Editing an antibody Fv against a Microbacterium PadR protein

The target was the transcription regulator PadR N-terminal domain-containing protein from Microbacterium: MERLSRLTPATIDVLKMLVAAEGPVWGLQLVKTTGRPSGSVYPILDRLESSGWISSAWEDDTSRQGPRRRYYQLQQEAREIALAAITTVENRQAAERSPRVRPAGLAGA

The starting Fv, with its heavy chain (HC) and light chain (LC) each numbered sequentially: VH: QVQLVQSGAEVRKPGASVKVSCKASGDSFNSLIISWVRQAPGQGLEWMGGIIVLFDLANYAQAFQGRVTITANESTSTAYMELSSLRSEDTAIYYCARLSLKLHALDYWGAGTLVTVSS VL: DIQMTQSPSTLSASIGDRVTITCRASEGIKNLLAWYQQKPGKAPKLLIYKASTLQSGAPSRFSGSGSGTDFTLTISSLQPDDFATYYCQQGKGFILTFGGGTKLEIK

Folding the sequences together gives this model.
Amino acid sequence: MERLSRLTPATIDVLKMLVAAEGPVWGLQLVKTTGRPSGSVYPILDRLESSGWISSAWEDDTSRQGPRRRYYQLQQEAREIALAAITTVENRQAAERSPRVRPAGLAGA
Amino acid sequence: QVQLVQSGAEVRKPGASVKVSCKASGDSFNSLIISWVRQAPGQGLEWMGGIIVLFDLANYAQAFQGRVTITANESTSTAYMELSSLRSEDTAIYYCARLSLKLHALDYWGAGTLVTVSS
Amino acid sequence: DIQMTQSPSTLSASIGDRVTITCRASEGIKNLLAWYQQKPGKAPKLLIYKASTLQSGAPSRFSGSGSGTDFTLTISSLQPDDFATYYCQQGKGFILTFGGGTKLEIK
């Protein structure tokens, strides 16, 4: 797997949905479920696939009307490390909302 | 199967910084999560923080927030821990170790790097 | 951060004794607890992970039990090679915390 240099909130949202799914997920379903624009979601999916994090496959069923669907799935070895990253980012965000100290009002996720 | 080789001993004066390296081999560097653990003489183990290499995402123990920076260089398969504003109580052995997500435990350890902080 | 309270801090026992060491977490950590052995001048070595699973190559006289907040490491029959310091560690949320350690001295 190749290193990802940008871990944006949109990337975290896409990873959350891929982790939550127990199998392949239709690309448009990821757009709908995350609430992120398709112009954000599909480039994220392309980077994840290029980096070896996910695989994709086109729908095999030719009897369904409409364009063929592209399904995306986390590689098995990527699932646990994606969960670790999501947890780390969410823990930072919870700590930043602590009354103790919040440096510069910056919000990460 | 994973091997972690650490840089040699360091001596520093109070107020300086030190940067310890941890070179990994035997597995894909990008798949690693590297933790840093220190041990002062005669004392217990203290987790300082770690890095998820794949995301370039570091996390720090509260006690070290603001003084420690953990980084990784993919091209050299090397993780780094830099500790700033050194005090005499920072004299310790600094270990790097691989966190296994399957085990939720540190299963491969470096041999440690002694950092001595003295006037 | 989750606090780990380990006891006793020092334990003296004879070869052949059954030895127990305890760890308590400040909040529930499920079974996400590991035990390490450290000999003088050496890095710690993983013995047990997920509270009760013996690491490959660790002697079968070591066992772990517990879940939630209370955990125990047991050595069923103490051997000379077991002279060491033992640490528990929690890994919930991928923030690690160690217990204070138990120095096991063989009499």

All structures and outcomes described here were computed from models of the binding interface, and none was measured.

Mutant 1. With the starting Fv as the reference, the first edit was HC D56->S in CDR-H2. The reference had no reliably modelled position on the target, so the aspartate had no assignable partners. The edit was predicted to impair binding. The mutant could not be placed reliably either, leaving the loss of negative charge as only a possible cause.

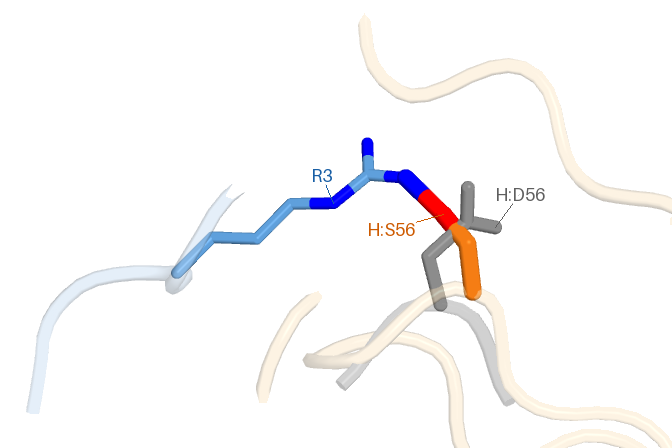
HC D56->S near target R3, with the old side chain in gray, the new one in orange and the target in blue. Each close-up shows one of several predicted models, with close polar atoms joined by dashes; the text follows the consensus of the predictions, so the two can differ.

Mutant 2. LC N31->S shortened a polar side chain in CDR-L1 whose contacts were likewise unknown. It was predicted to be tolerated, with no clear gain, and the reference stayed the same. The binding arrangement remained uncertain. Asparagine and serine are both small and polar, which may explain the lack of change.

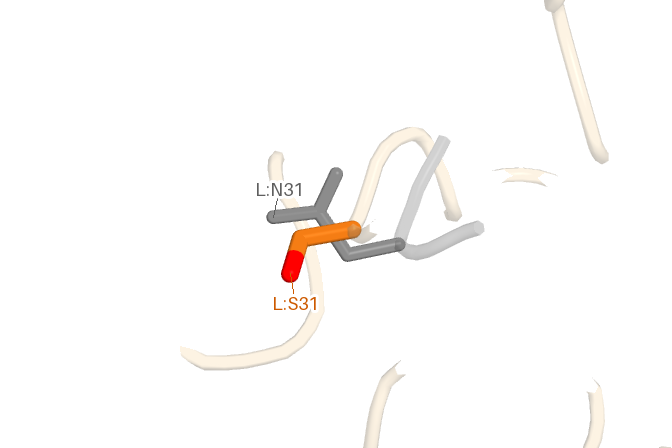
LC N31->S, with no target residue near enough to be drawn.

Mutant 3. In CDR-L3, LC F94->L exchanged an aromatic ring with no established partners for a smaller aliphatic group. The exchange was computed to be unfavorable, and phenylalanine was retained. No dependable complex emerged, so contacts could not explain the loss.

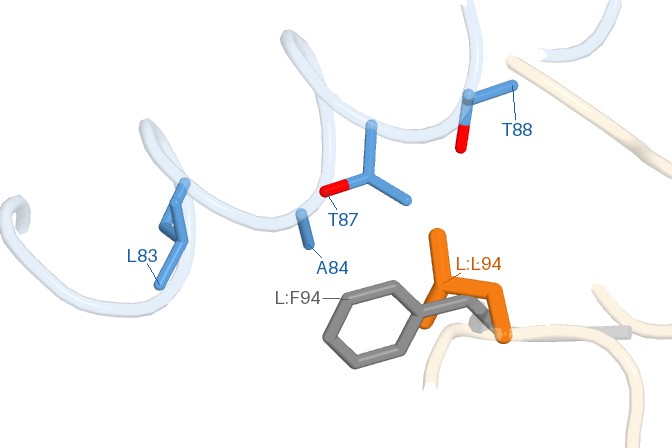
LC F94->L with target L83, A84, T87 and T88.

Mutant 4. HC L54->Y placed a ring and a hydroxyl in CDR-H2, where the leucine's contacts were undefined. This was predicted to be damaging and was dropped. The mutant's position on the target was also unresolved. Tyrosine may have been too bulky or too polar for the site.

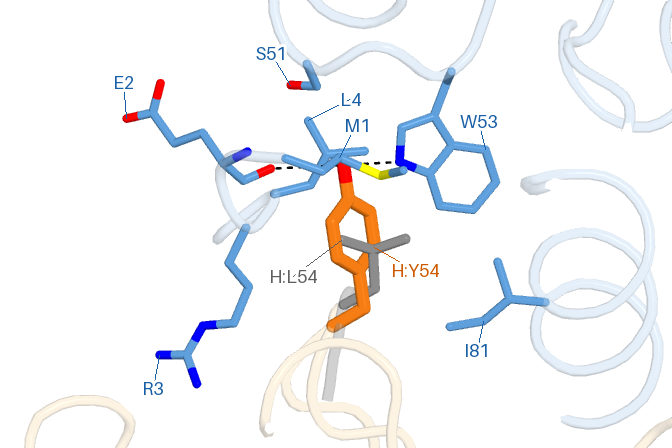
HC L54->Y among target M1, E2, R3, L4, S51, W53 and I81.

Mutant 5. HC D56->A reduced the CDR-H2 aspartate, still without known partners, to a methyl side chain. Binding was predicted to be impaired, so aspartate stayed. The model again gave no trustworthy contacts. Since both serine and alanine fell short, the carboxylate that each removed was probably useful.

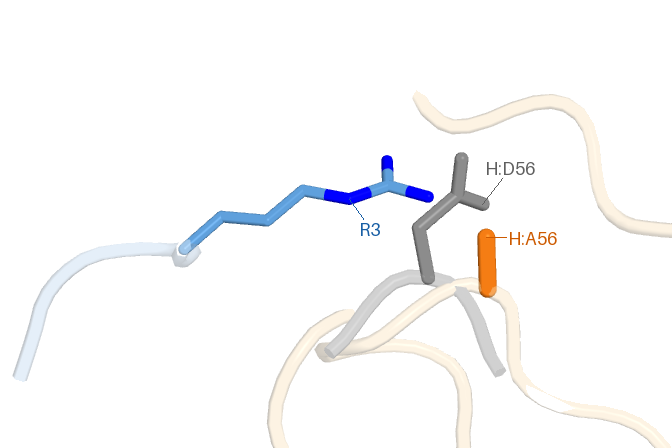
HC D56->A beside target R3.

Mutant 6. LC L33->F enlarged a hydrophobic CDR-L1 residue for which no contacts could be assigned. The edit was predicted to improve binding, and this mutant became the reference. The Fv could now be placed on the target with confidence, although the phenylalanine itself made no consistent contact with it. This position usually points into the light-chain core, so the ring may have helped indirectly by supporting nearby loops.

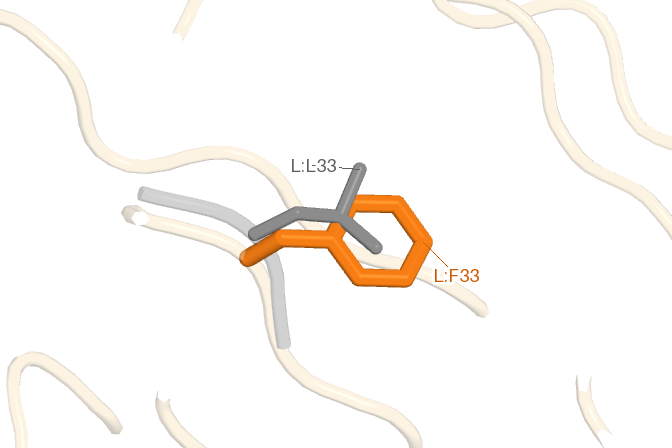
LC L33->F, with no target residue within drawing distance.

Mutant 7. On the reference now carrying LC F33, LC L32->F altered the neighboring leucine, which had no stable contact with the target. The computed effect was neutral, and the edit was not kept. The new ring found no lasting partner either. Elsewhere, the LC G93 backbone gained a hydrogen bond to target N91, apparently too little to change the overall result.

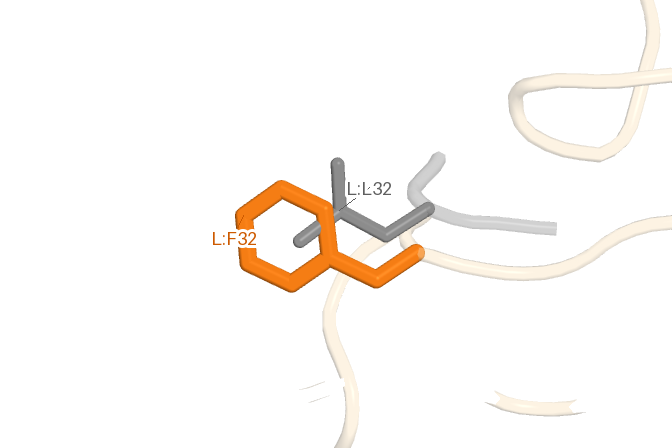
LC L32->F, with no target residue close enough to appear.

Mutant 8. HC N30->S trimmed a CDR-H1 asparagine that grazed target M1, E2 and R3. Predicted binding was essentially unchanged, and the reference stood. Serine brushed only target M1, and the Fv shifted. HC L54 came to rest against target R3 and the LC G93 backbone hydrogen-bonded to target N91, while the HC V53 backbone lost its hydrogen bond to target R3. These gains and losses may have offset one another.

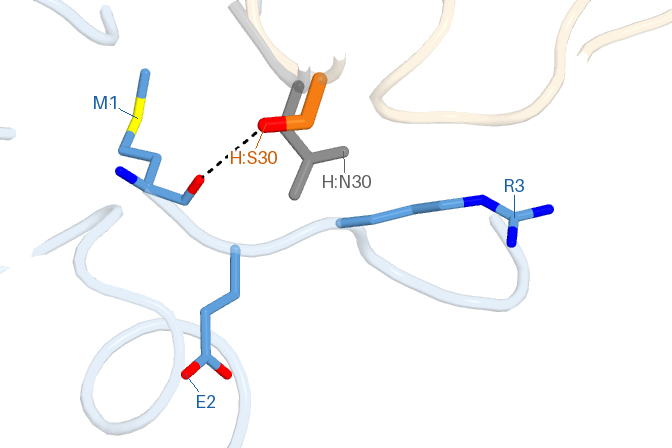
HC N30->S next to target M1, E2 and R3.

Mutant 9. LC I95->Y put a large aromatic residue in place of a CDR-L3 isoleucine that did not consistently touch the target. It was computed to be unfavorable and was set aside. The Fv no longer had a well-defined position in the complex. Tyrosine may have disturbed the loop or its fit against the heavy chain, though no contact showed this.

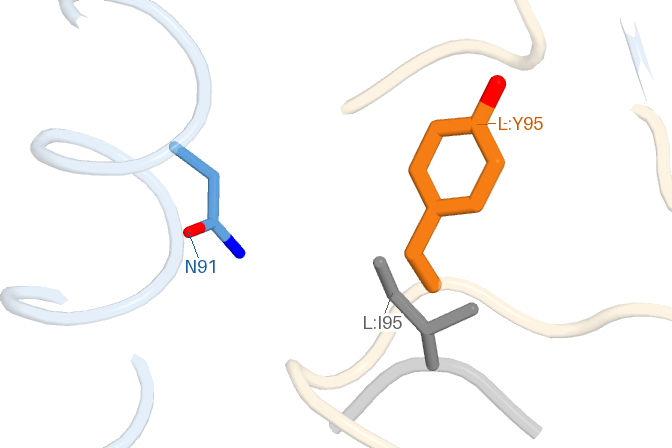
LC I95->Y near target N91.

Mutant 10. Also in CDR-L3, LC G91->A added a methyl group to a glycine with no regular target partner. The edit was predicted to be tolerated but offered no advantage, so glycine remained. Alanine also made no stable contact, and the hydrogen bond from the LC G93 backbone to target N91 reappeared. Its recurrence in neutral mutants suggested that this bond contributed little.

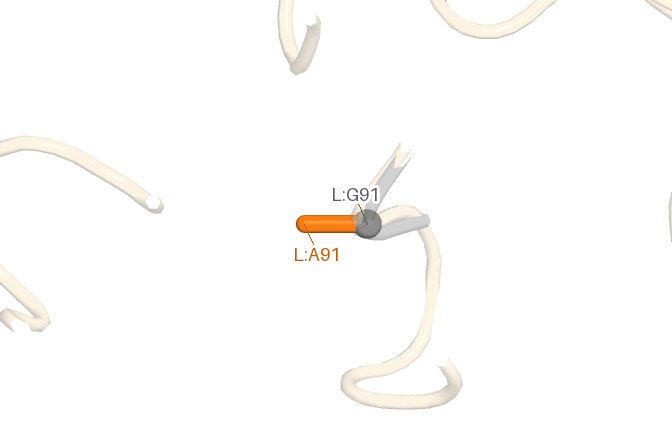
LC G91->A, with the old binder superimposed on the new pose and no target residue near enough to show.

Mutant 11. HC L57->Y changed a CDR-H2 leucine that lay against A85, T88 and V89 on a target helix. This was predicted to be highly damaging, and leucine was kept. The mutant could not be positioned reliably. Leucine suits a surface made largely of methyl groups, and the longer, rigid tyrosine probably could not fit there without displacing the loop.

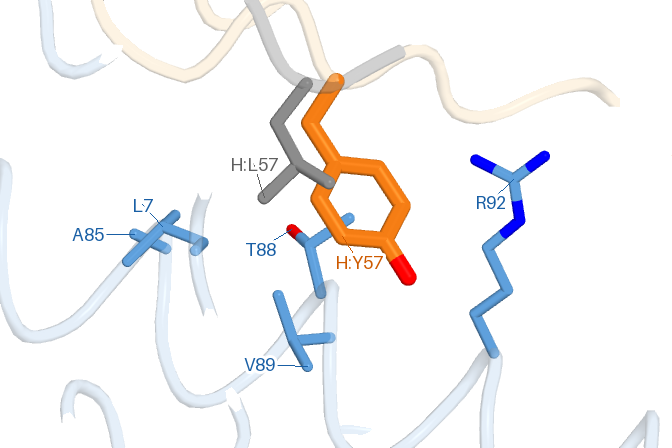
HC L57->Y with target L7, A85, T88, V89 and R92.

Mutant 12. HC A58->N introduced an amide at the adjacent alanine, whose backbone hydrogen-bonded to target R92. Computed binding stayed about level, leaving the reference in place. Asparagine made the same backbone bond. Because that interaction used the main chain, the side chain could probably vary as long as the loop kept its shape.

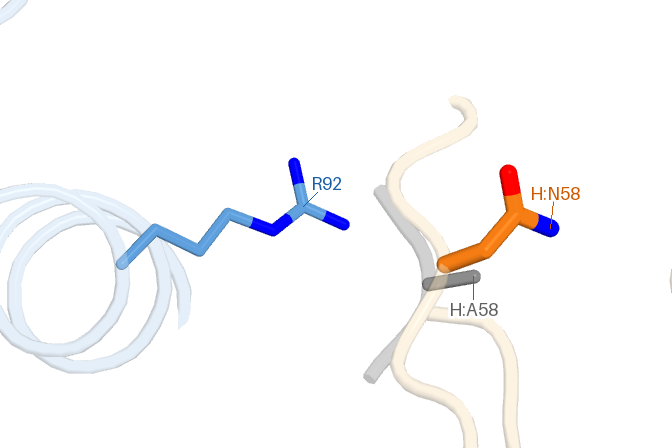
HC A58->N beside target R92.

Mutant 13. In CDR-H3, HC L101->R brought a positive charge to a position where leucine packed against target E80 and I81. The edit was predicted to impair binding and was not carried forward. The complex became too uncertain to assign new contacts. Although arginine can pair with glutamate, the nonpolar fit of leucine against this helix likely mattered more than any attraction to target E80.

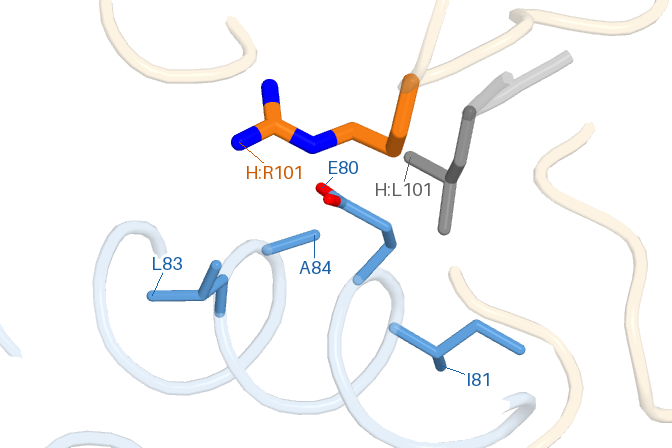
HC L101->R with target E80, I81, L83 and A84.

Mutant 14. LC L96->Q substituted a polar amide for a CDR-L3 leucine that had no persistent target contact. It was computed to be strongly favorable, and this mutant, carrying both LC F33 and LC Q96, became the reference. Glutamine made no persistent contact either, but the Fv moved on the target. HC I33 gained packing against target I81, HC I52 switched from target A84 to W53, and HC L54 left target M1 and W53 for S51. The end of CDR-L3 commonly lies against the heavy chain, so glutamine may have adjusted how the heavy-chain loops were presented.

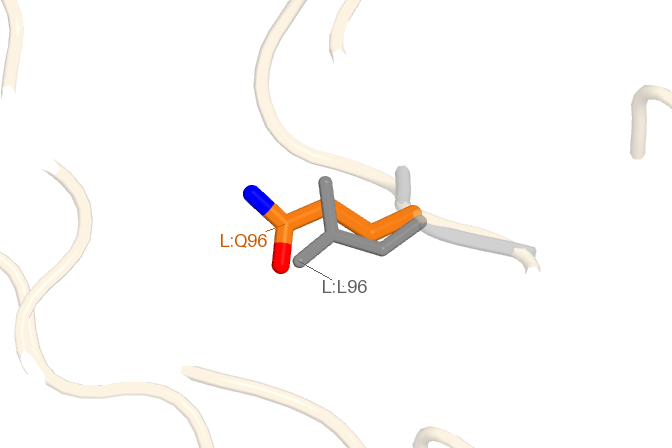
LC L96->Q, with the old binder overlaid on the new pose and no target residue close enough to draw.

Mutant 15. HC F55->I replaced a CDR-H2 phenylalanine that nestled among target L7, L15, L48 and W53 and shared a backbone-to-backbone hydrogen bond with L7. Relative to the new reference, it was predicted to impair binding severely, and phenylalanine was retained. No reliable placement survived the edit. Isoleucine is also hydrophobic, but it is shorter and branches near the backbone, so it probably failed to fill the pocket and may have strained the hydrogen bond.

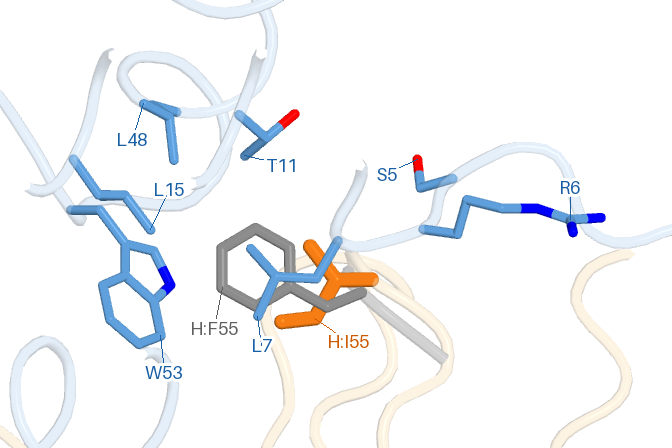
HC F55->I, with the mutant overlaid on the earlier design's pose, among target S5, R6, L7, T11, L15, L48 and W53.

Mutant 16. HC H104->K changed a CDR-H3 histidine that hydrogen-bonded to the backbone of target E77 and rested against target E80 and I81. The result was computed to be strongly unfavorable, and the reference was unchanged. Lysine traded those contacts for a salt bridge with target E80, and the Fv shifted. HC I52 moved from target W53 to I81, A84 and A85, while HC I33 lost target I81 and HC L54 lost target S51. The packing gained with LC L96->Q was thus undone, suggesting that the compact histidine held the Fv in place in a way that a flexible lysine could not.

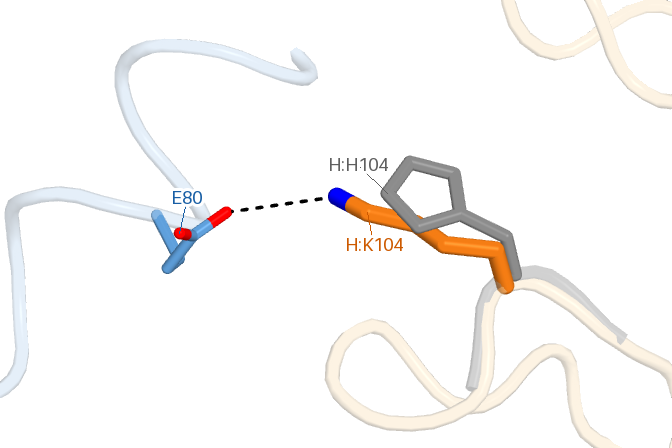
HC H104->K and target E80, with the old binder superimposed on the new pose.

The best design overall was mutant 14, which combined LC L33->F with LC L96->Q. It had a confidently modelled interface and was predicted to bind far better than the starting Fv.

Its sequence: VH: QVQLVQSGAEVRKPGASVKVSCKASGDSFNSLIISWVRQAPGQGLEWMGGIIVLFDLANYAQAFQGRVTITANESTSTAYMELSSLRSEDTAIYYCARLSLKLHALDYWGAGTLVTVSS VL: DIQMTQSPSTLSASIGDRVTITCRASEGIKNLFAWYQQKPGKAPKLLIYKASTLQSGAPSRFSGSGSGTDFTLTISSLQPDDFATYYCQQGKGFIQTFGGGTKLEIK

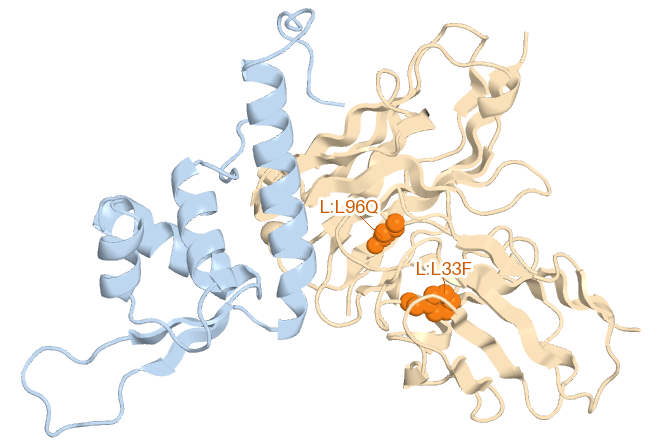
The whole final complex, with the target in pale blue, the binder in pale orange and the side chains that differ from the start as orange spheres.

Against this target, the predictions favored a largely hydrophobic interface carried by the heavy chain. In CDR-H2, they preferred the aromatic HC F55 in the pocket of target L7, L15, L48 and W53, and the aliphatic HC L57 against target A85 and V89. In CDR-H3, they preferred the nonpolar HC L101 against target W53, A78 and I81, and the hydrogen-bonding ring of HC H104 at target E77, E80 and I81. HC S31, I33, I52 and L54 added packing across target S51, W53 and I81.

Polar contacts accompanied this core. In the final model, HC D56 formed a salt bridge with target R3, which may explain the earlier preference for an acid there. The backbones of HC A58 and A72 hydrogen-bonded to target R92 and R3, respectively. LC K30, which was never edited, paired with target E80.

The predicted gains came from phenylalanine at LC 33 and glutamine at LC 96, both of which appeared to act indirectly. The models disfavored tyrosine at HC 54, HC 57 or LC 95, an aliphatic replacement for the ring of HC F55 or LC F94, removal of the HC D56 charge, and long basic side chains at HC 101 or HC 104, even with target E80 nearby. Overall, they favored preserving the shapes of the heavy-chain contact residues while adjusting the light-chain residues that may support them.